# Design review: a minibinder against the protease Prp

The target was the ribosomal processing cysteine protease Prp, and the binder was a helical miniprotein of 83 residues. All structures and outcomes were computed, not measured, with each effect derived by comparing predicted interfaces.

Target sequence: MIKIKFLKKNERIIYFEITGHANHGEYGEDIVCSAVSSVSQMTLNGLLETLKLDDKLQYEEKEGYIVCDLDKSNLTNDEIEKSQILILSMYSYLKAVEESYGKYVEIRVREV

Starting design: SEKRERKMLLKEVQNFADFLGKGSPDSKKFVEIMSDVLENELFDEVPEDLIKIIERDPELVKLIYLFYKAFIQLYRALVALEQ

In silico complex, binder last:
């Protein structure tokens, strides 16, 4: 089971956590895990390398575990706004995956 | 640069393509299609060769299509943000 958590503040996603996307399981689960792993890694790499947030971003990445806390990253408003372009794309993708493959993916969104 | 963003994204495409069978014709073709899409900016329609790969497994059609759309959206966003 892939578990995904988003925290929103003032219409911004300021935290995301993705776990369980390296689990071995049924054929359908392995496929969904691979897709989620690839897209989430693309998003994180974009934040670090293209937006050049590698010095500021509070994140942790390891097999089957990605967490990113923008709220603790001391980002400027401009950096937060640019990050939303990437993060909202990932969010939209993950929601669509949950809709079609919901037995393998659970997304929770909390307002803070 | 665009070359850097293409390289970054295609690495993750390769990781996903291994799911189609590491080293298989479909895996290799998928990566080639995605590379061609980025290099030639073919963002308006789903490539015909990709549709052929998608259709081989009806249960994966939507997942692969969603991956393709996310890939395109991320690439376009990264290029815009680089500038």
């Amino acid at each position: 089971m892939i578990k995904i958590k988003f925290l929103k503040k003032n219409e911004r996603i300021i935290y995301f956590e993705i776990t369980g996307h390296a689990n071995h399981g049924e054929y359908g689960e392995d496929i969904v895990c691979s897709a989620v792993s690839s897209v989430s890694q693309m998003t994180l790499n974009g934040l670090l390398e293209t937006l050049k947030l590698d010095d500021k971003l509070q994140y942790e990445e390891k097999e089957g575990y990605i967490v990113c806390d923008l709220d603790k990253s001391n980002l400027t408003n401009d950096e937060i706004e640019k990050s939303q372009i990437l993060i909202l794309s990932m969010y939209s993708y993950l929601k669509a995956v949950e809709e079609s493959y919901g037995k393998y993916v659970e997304i929770r969104v909390r307002e803070v | 640069s665009e070359k850097r963003e293409r390289k970054m994204l295609l690495k993750e495409v390769q990781n996903f393509a291994d799911f189609l069978g590491k080293g298989s014709p479909d895996s290799k073709k998928f990566v080639e299609i995605m590379s061609d899409v980025l290099e030639n900016e073919l963002f308006d329609e789903v490539p015909e060769d990709l549709i052929k790969i998608i259709e081989r497994d009806p249960e994966l059609v939507k997942l692969i299509y969603l991956f393709y759309k996310a890939f395109i959206q991320l690439y376009r966003a990264l290029v815009a943000l680089e500038q």

The starting design rested on the target through helices 1 and 4. Helix 1 ran along the target from T50 to I31. Helix 4 laid a hydrophobic stripe beside it, from binder L63, against target V32 and Y101, to binder L81, against target L51 and I85. The loop before helix 4 reached target Y27, I31 and Y101. Each trial made replacements in the binder and was compared with its parent, the best design up to that point.

## The faces of helices 1 and 4

Trial 1, E12Y, replaced a glutamate that lay against target S38, Q41 and M42, with a backbone hydrogen bond to S38. The predicted effect on binding, judged against the parent, was a reduction. The variant could not be placed reliably, but a bulky ring may fit this partly polar site poorly.

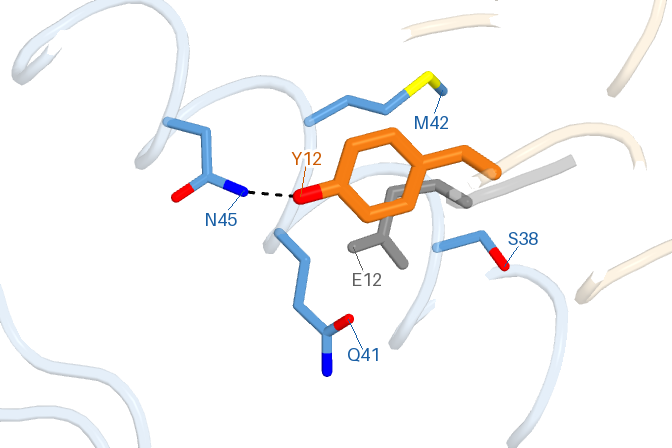
E12Y beside target S38, Q41, M42 and N45, with the old side chain gray, the new one orange and target residues blue. Dashes in these pictures mark polar contacts in a single prediction; a bond that most other predictions lack is treated as absent in the text.

Trial 2 was F16E+L66F+F67L+A70E. Binder F16 had touched target S34 and A35, while the other three covered target S38, V39, M42, Y93, A96 and V97. As a result of these replacements, predicted affinity was lost. No dependable pose emerged. Burying new charges was plausibly costly, though no single replacement could be blamed.

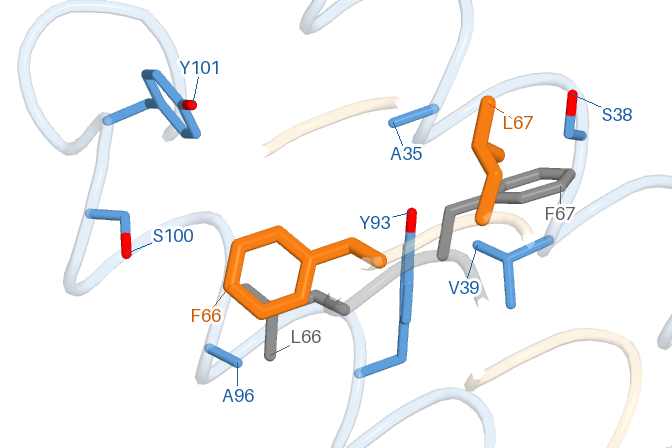
F67L and L66F among target A35, S38, V39, Y93 and A96.

Trial 3 evaluated L66V, at a leucine resting on target Y93, A96 and V97. This binder was predicted to bind more weakly than the parent. Its placement was uncertain, but valine is shorter and less suited to a helix, and may have failed to reach that patch.

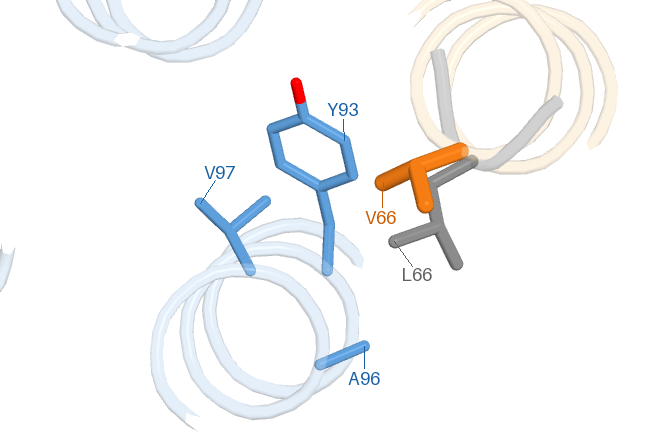
L66V laid onto the parent's pose, with target Y93, A96 and V97.

Trial 4, E5S, replaced a glutamate hydrogen-bonded to target T50. With serine there, the binder's modelled hold on the target loosened. The new contacts could not be trusted, so the cause remained open.

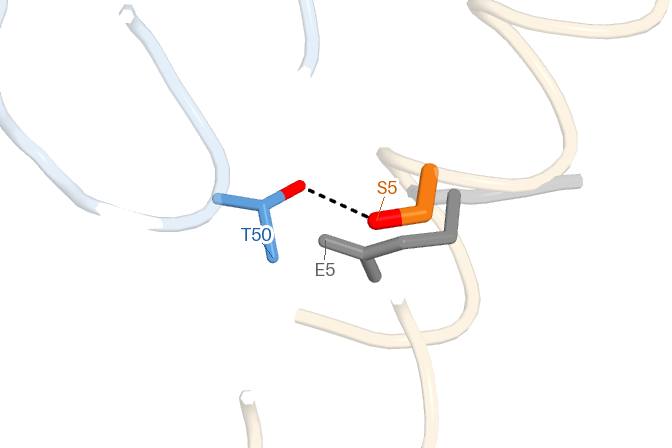
E5S beside target T50.

Trial 5, F16W, enlarged a ring that lay on target S34 and A35. Given this replacement, binding was expected to diminish. The pose was unresolved, but these small target residues let a helix approach closely and may leave too little room for tryptophan.

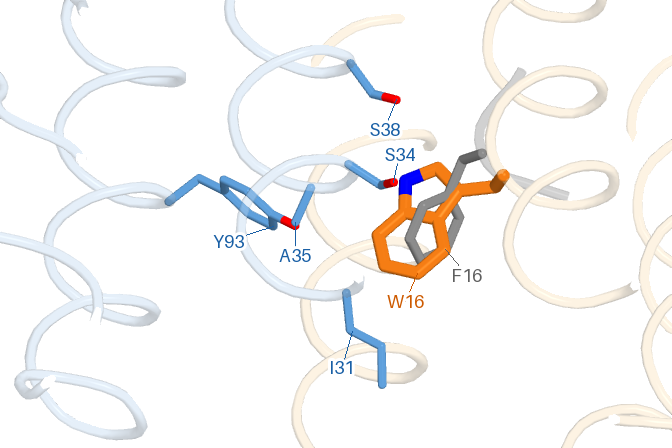
F16W with target I31, S34, A35, S38 and Y93.

Trial 6 was E12Q+F16Y+L74V+E82H. Binder E12 and F16 had lined the target helix from S34 to M42, binder L74 had met target M42, and binder E82 had grazed target T50. The computed effect was a reduction in binding. With four changes and no reliable pose, the loss could not be traced to one position.

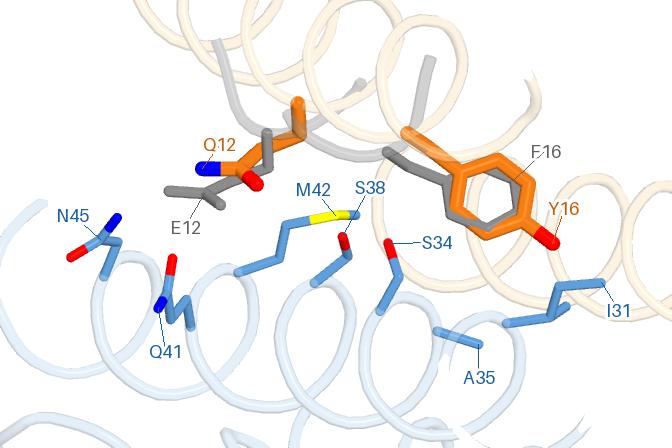
E12Q and F16Y along target S34, A35, S38, Q41 and M42.

Trial 7 was E12T+L63I+F67V+L81Y. Binder E12 and F67 had shared target S38 and M42, while binder L63 and L81 sat at opposite ends of the stripe, by target Y101 and L51 respectively. As a result of the set, modelled affinity fell. The binder found no clear placement. Three β-branched side chains may have fitted the helical faces poorly, but none was tested alone.

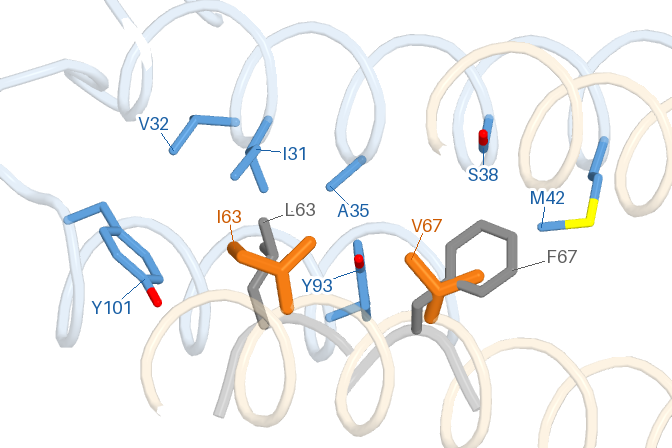
L63I and F67V near target I31, V32, S38, M42 and Y101.

## The loop and the flanks of the stripe

Trial 8 evaluated L60F, at a loop leucine that touched target I31. This binder was predicted to bind far more strongly than the parent, and it became the new parent. The ring lay against target Y27, G28, I31, V32 and Y101, and binder F16 took over from F19 against target I31. The broader contact may have helped seat this design, though that did not show a ring to be essential.

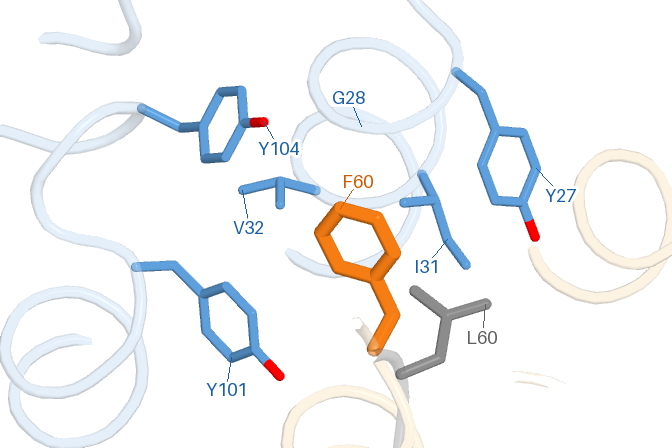
L60F among target Y27, G28, I31, V32, Y101 and Y104.

Trial 9, F71V, replaced a ring that only brushed target M42. With valine, the predicted hold tightened, and the replacement was carried forward. V71 settled against target M42, and binder Q73 came to rest on target S89. The smaller side chain probably let helix 4 sit more snugly.

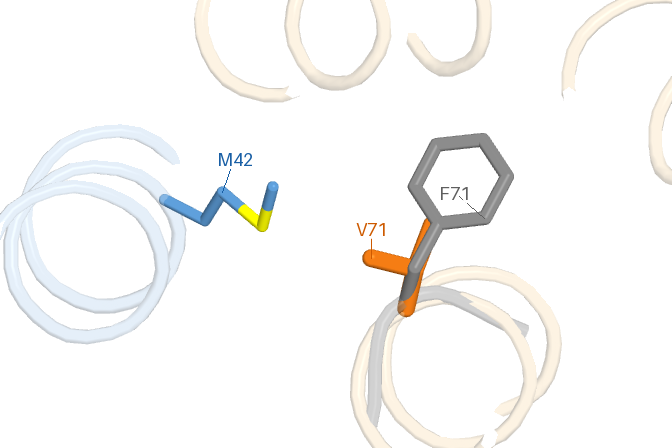
F71V beside target M42.

Trial 10 was F19S+D57H+V61A+Q73E. In the parent, F19 lay on target D30 and S34, D57 hydrogen-bonded to target Y27, V61 skimmed target Y101, and Q73 hydrogen-bonded to target S89. Given these replacements, binding was expected to improve, and all four were kept. S19 met target I31, H57 and A61 made only faint contact, and E73 preserved the bond to target S89. Binder F67 gained target Y93, while binder A70 and L78 lost target V39 and G46 respectively. A small shift of helix 4 may have contributed, but the credit could not be divided.

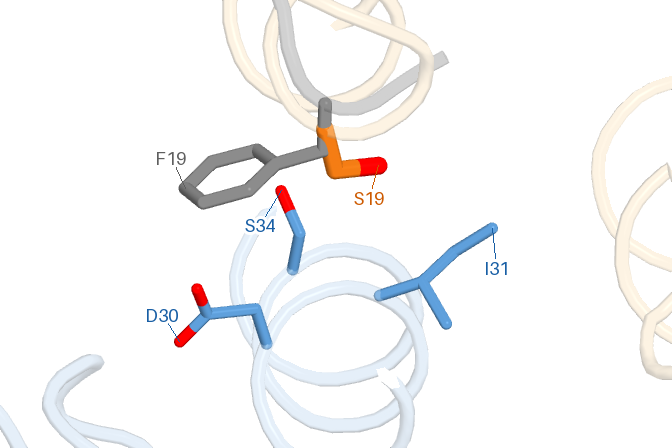
F19S with target D30, I31 and S34.

## The two ends of the interface

Trial 11, L81H, replaced a leucine nestled among target L51, K82, I85 and L86. The predicted effect was about neutral, and the parent stayed. Histidine gave up target I85 and L86 but hydrogen-bonded to the backbone of target T50, while binder L74 picked up target L86. These gains may have offset the lost packing.

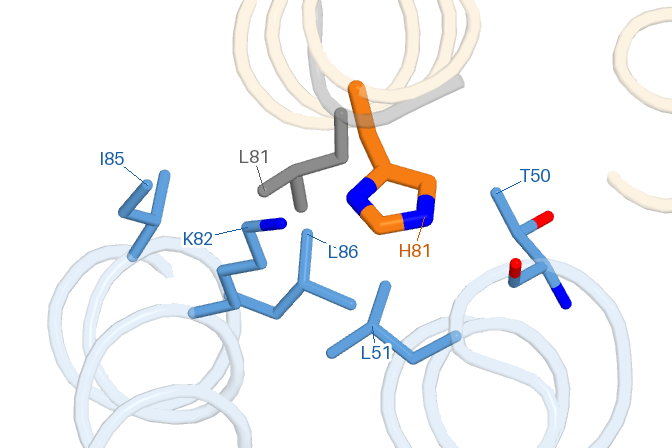
L81H among target T50, L51, K82, I85 and L86.

Trial 12, F60S, removed the ring spanning target Y27, G28, I31, V32 and Y101. Computed affinity was neither appreciably gained nor lost, and F60 was retained. Serine only grazed target I31 and Y101, so the contacts did not explain the result. The replacements adopted since trial 8 may have made the binder less dependent on this position.

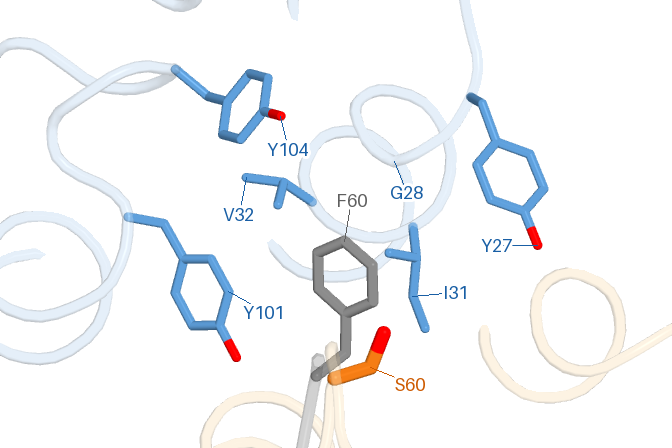
F60S among target Y27, G28, I31, V32, Y101 and Y104.

Trial 13 evaluated E5R, reversing the charge of the residue hydrogen-bonded to target T50. This binder was predicted to bind about as strongly as the parent, which was kept. Arginine made no lasting contact, so the bond appeared dispensable here. The contrast with E5S could reflect the different parent or serine's weaker preference for helices.

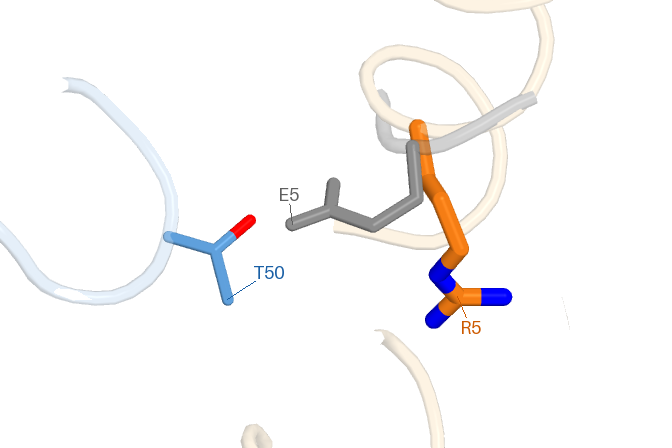
E5R beside target T50.

## Along helix 4

Trial 14 was E59Y+L63K+E73D+L74Q. Binder E59 and L63 had backbone hydrogen bonds to target Y101, and L63 also pressed against target I31, V32, A35 and V97. Binder E73 had bonded to target S89, and L74 had touched target M42. With this set, the modelled hold loosened greatly, and the parent stayed. K63 occupied the same hydrophobic pocket, Y59 and D73 lost their hydrogen bonds, and binder F60 parted from target Y27 and Y101. New bonds from Q74 to target T43 and L86, and from binder K62 to target S100, did not compensate. Burying the charge of K63 was a likely cost, though it was not isolated.

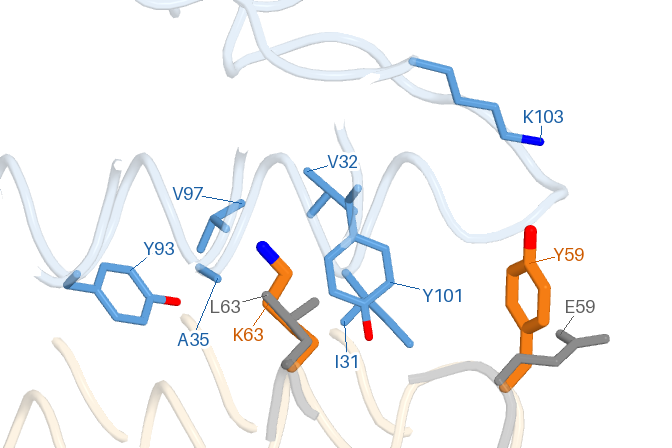
L63K and E59Y with target I31, V32, A35, V97, Y101 and K103.

Trial 15, L78I, changed the branching of a side chain lying on target T50 and L86. Given isoleucine, binding was expected to be essentially unaltered, and leucine was retained. I78 kept target T50 but lost L86, suggesting some latitude in shape here.

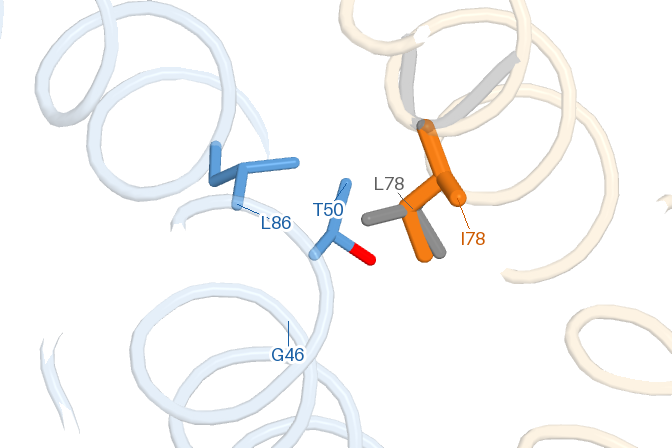
L78I near target G46, T50 and L86.

Trial 16, R76K, replaced an arginine with no consistent target contact. The computed effect on binding was roughly neutral, and the parent stood. Lysine did not engage the target either, and it kept the positive charge, which probably explained the small difference.

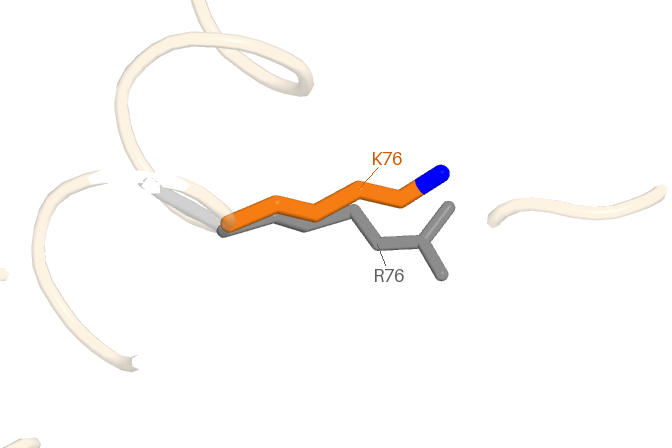
R76K, with no target residue close enough to be drawn.

Trial 17, L81F, again replaced the leucine among target L51, K82, I85 and L86. As a result, predicted affinity was little changed, and L81 remained. Phenylalanine kept those neighbors and added target T50, while binder M8 and F67 lost target G46 and Y93 respectively. The site seemed to accept a ring without rewarding it.

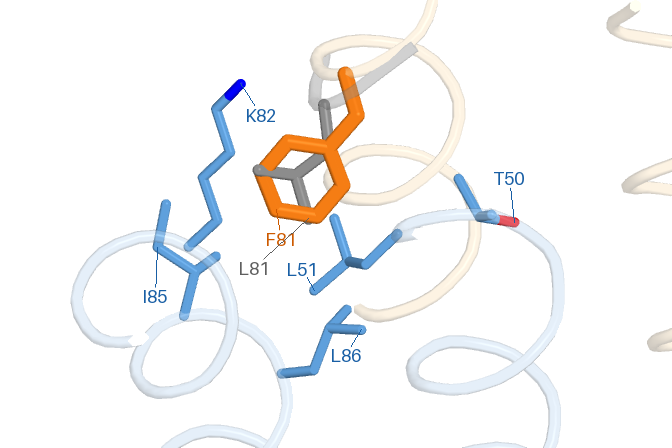
L81F among target T50, L51, K82, I85 and L86.

## The whole interface

The best design came from trial 10 and carried F19S+D57H+L60F+V61A+F71V+Q73E. It was predicted to bind far better than the start, and its interface was modelled with confidence.

Final design: SEKRERKMLLKEVQNFADSLGKGSPDSKKFVEIMSDVLENELFDEVPEDLIKIIERHPEFAKLIYLFYKAVIELYRALVALEQ

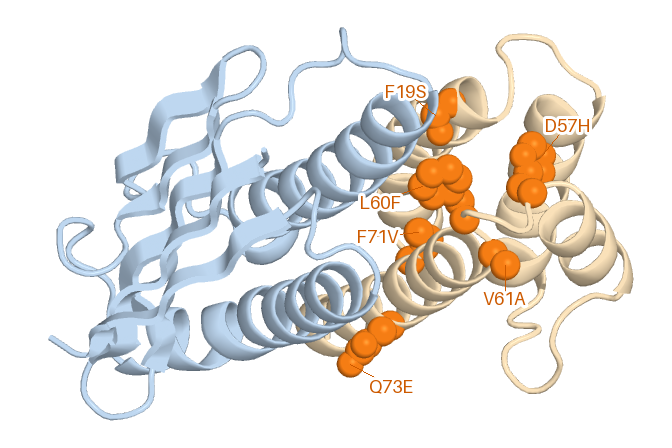
The final complex, with the target pale blue, the binder pale orange and the side chains that differ from the start as orange spheres.

The predictions favored a hydrophobic stripe on binder helix 4: L63 in the pocket around target V32 and Y101, L66 and F67 around target Y93, and V71 and L74 on target M42. On helix 1, they favored glutamate over tyrosine at 12 and phenylalanine over tryptophan at 16. Single replacements also supported leucine over valine at 66 and valine over phenylalanine at 71. The case for nonpolar residues at 63, 67, 70 and 74, and for a side chain at 73 long enough to hydrogen-bond to target S89, rested on contacts and combined replacements.

The ends were more permissive. Phenylalanine at binder position 60 brought a large predicted gain over leucine, although serine matched it in a later parent. Position 78 accepted isoleucine, 81 accepted histidine or phenylalanine, and 5 accepted arginine, though serine there fared worse in the starting design. The predictions argued against extra bulk at 12 and 16, a shorter side chain at 66 and, less directly, charges within the hydrophobic stripe.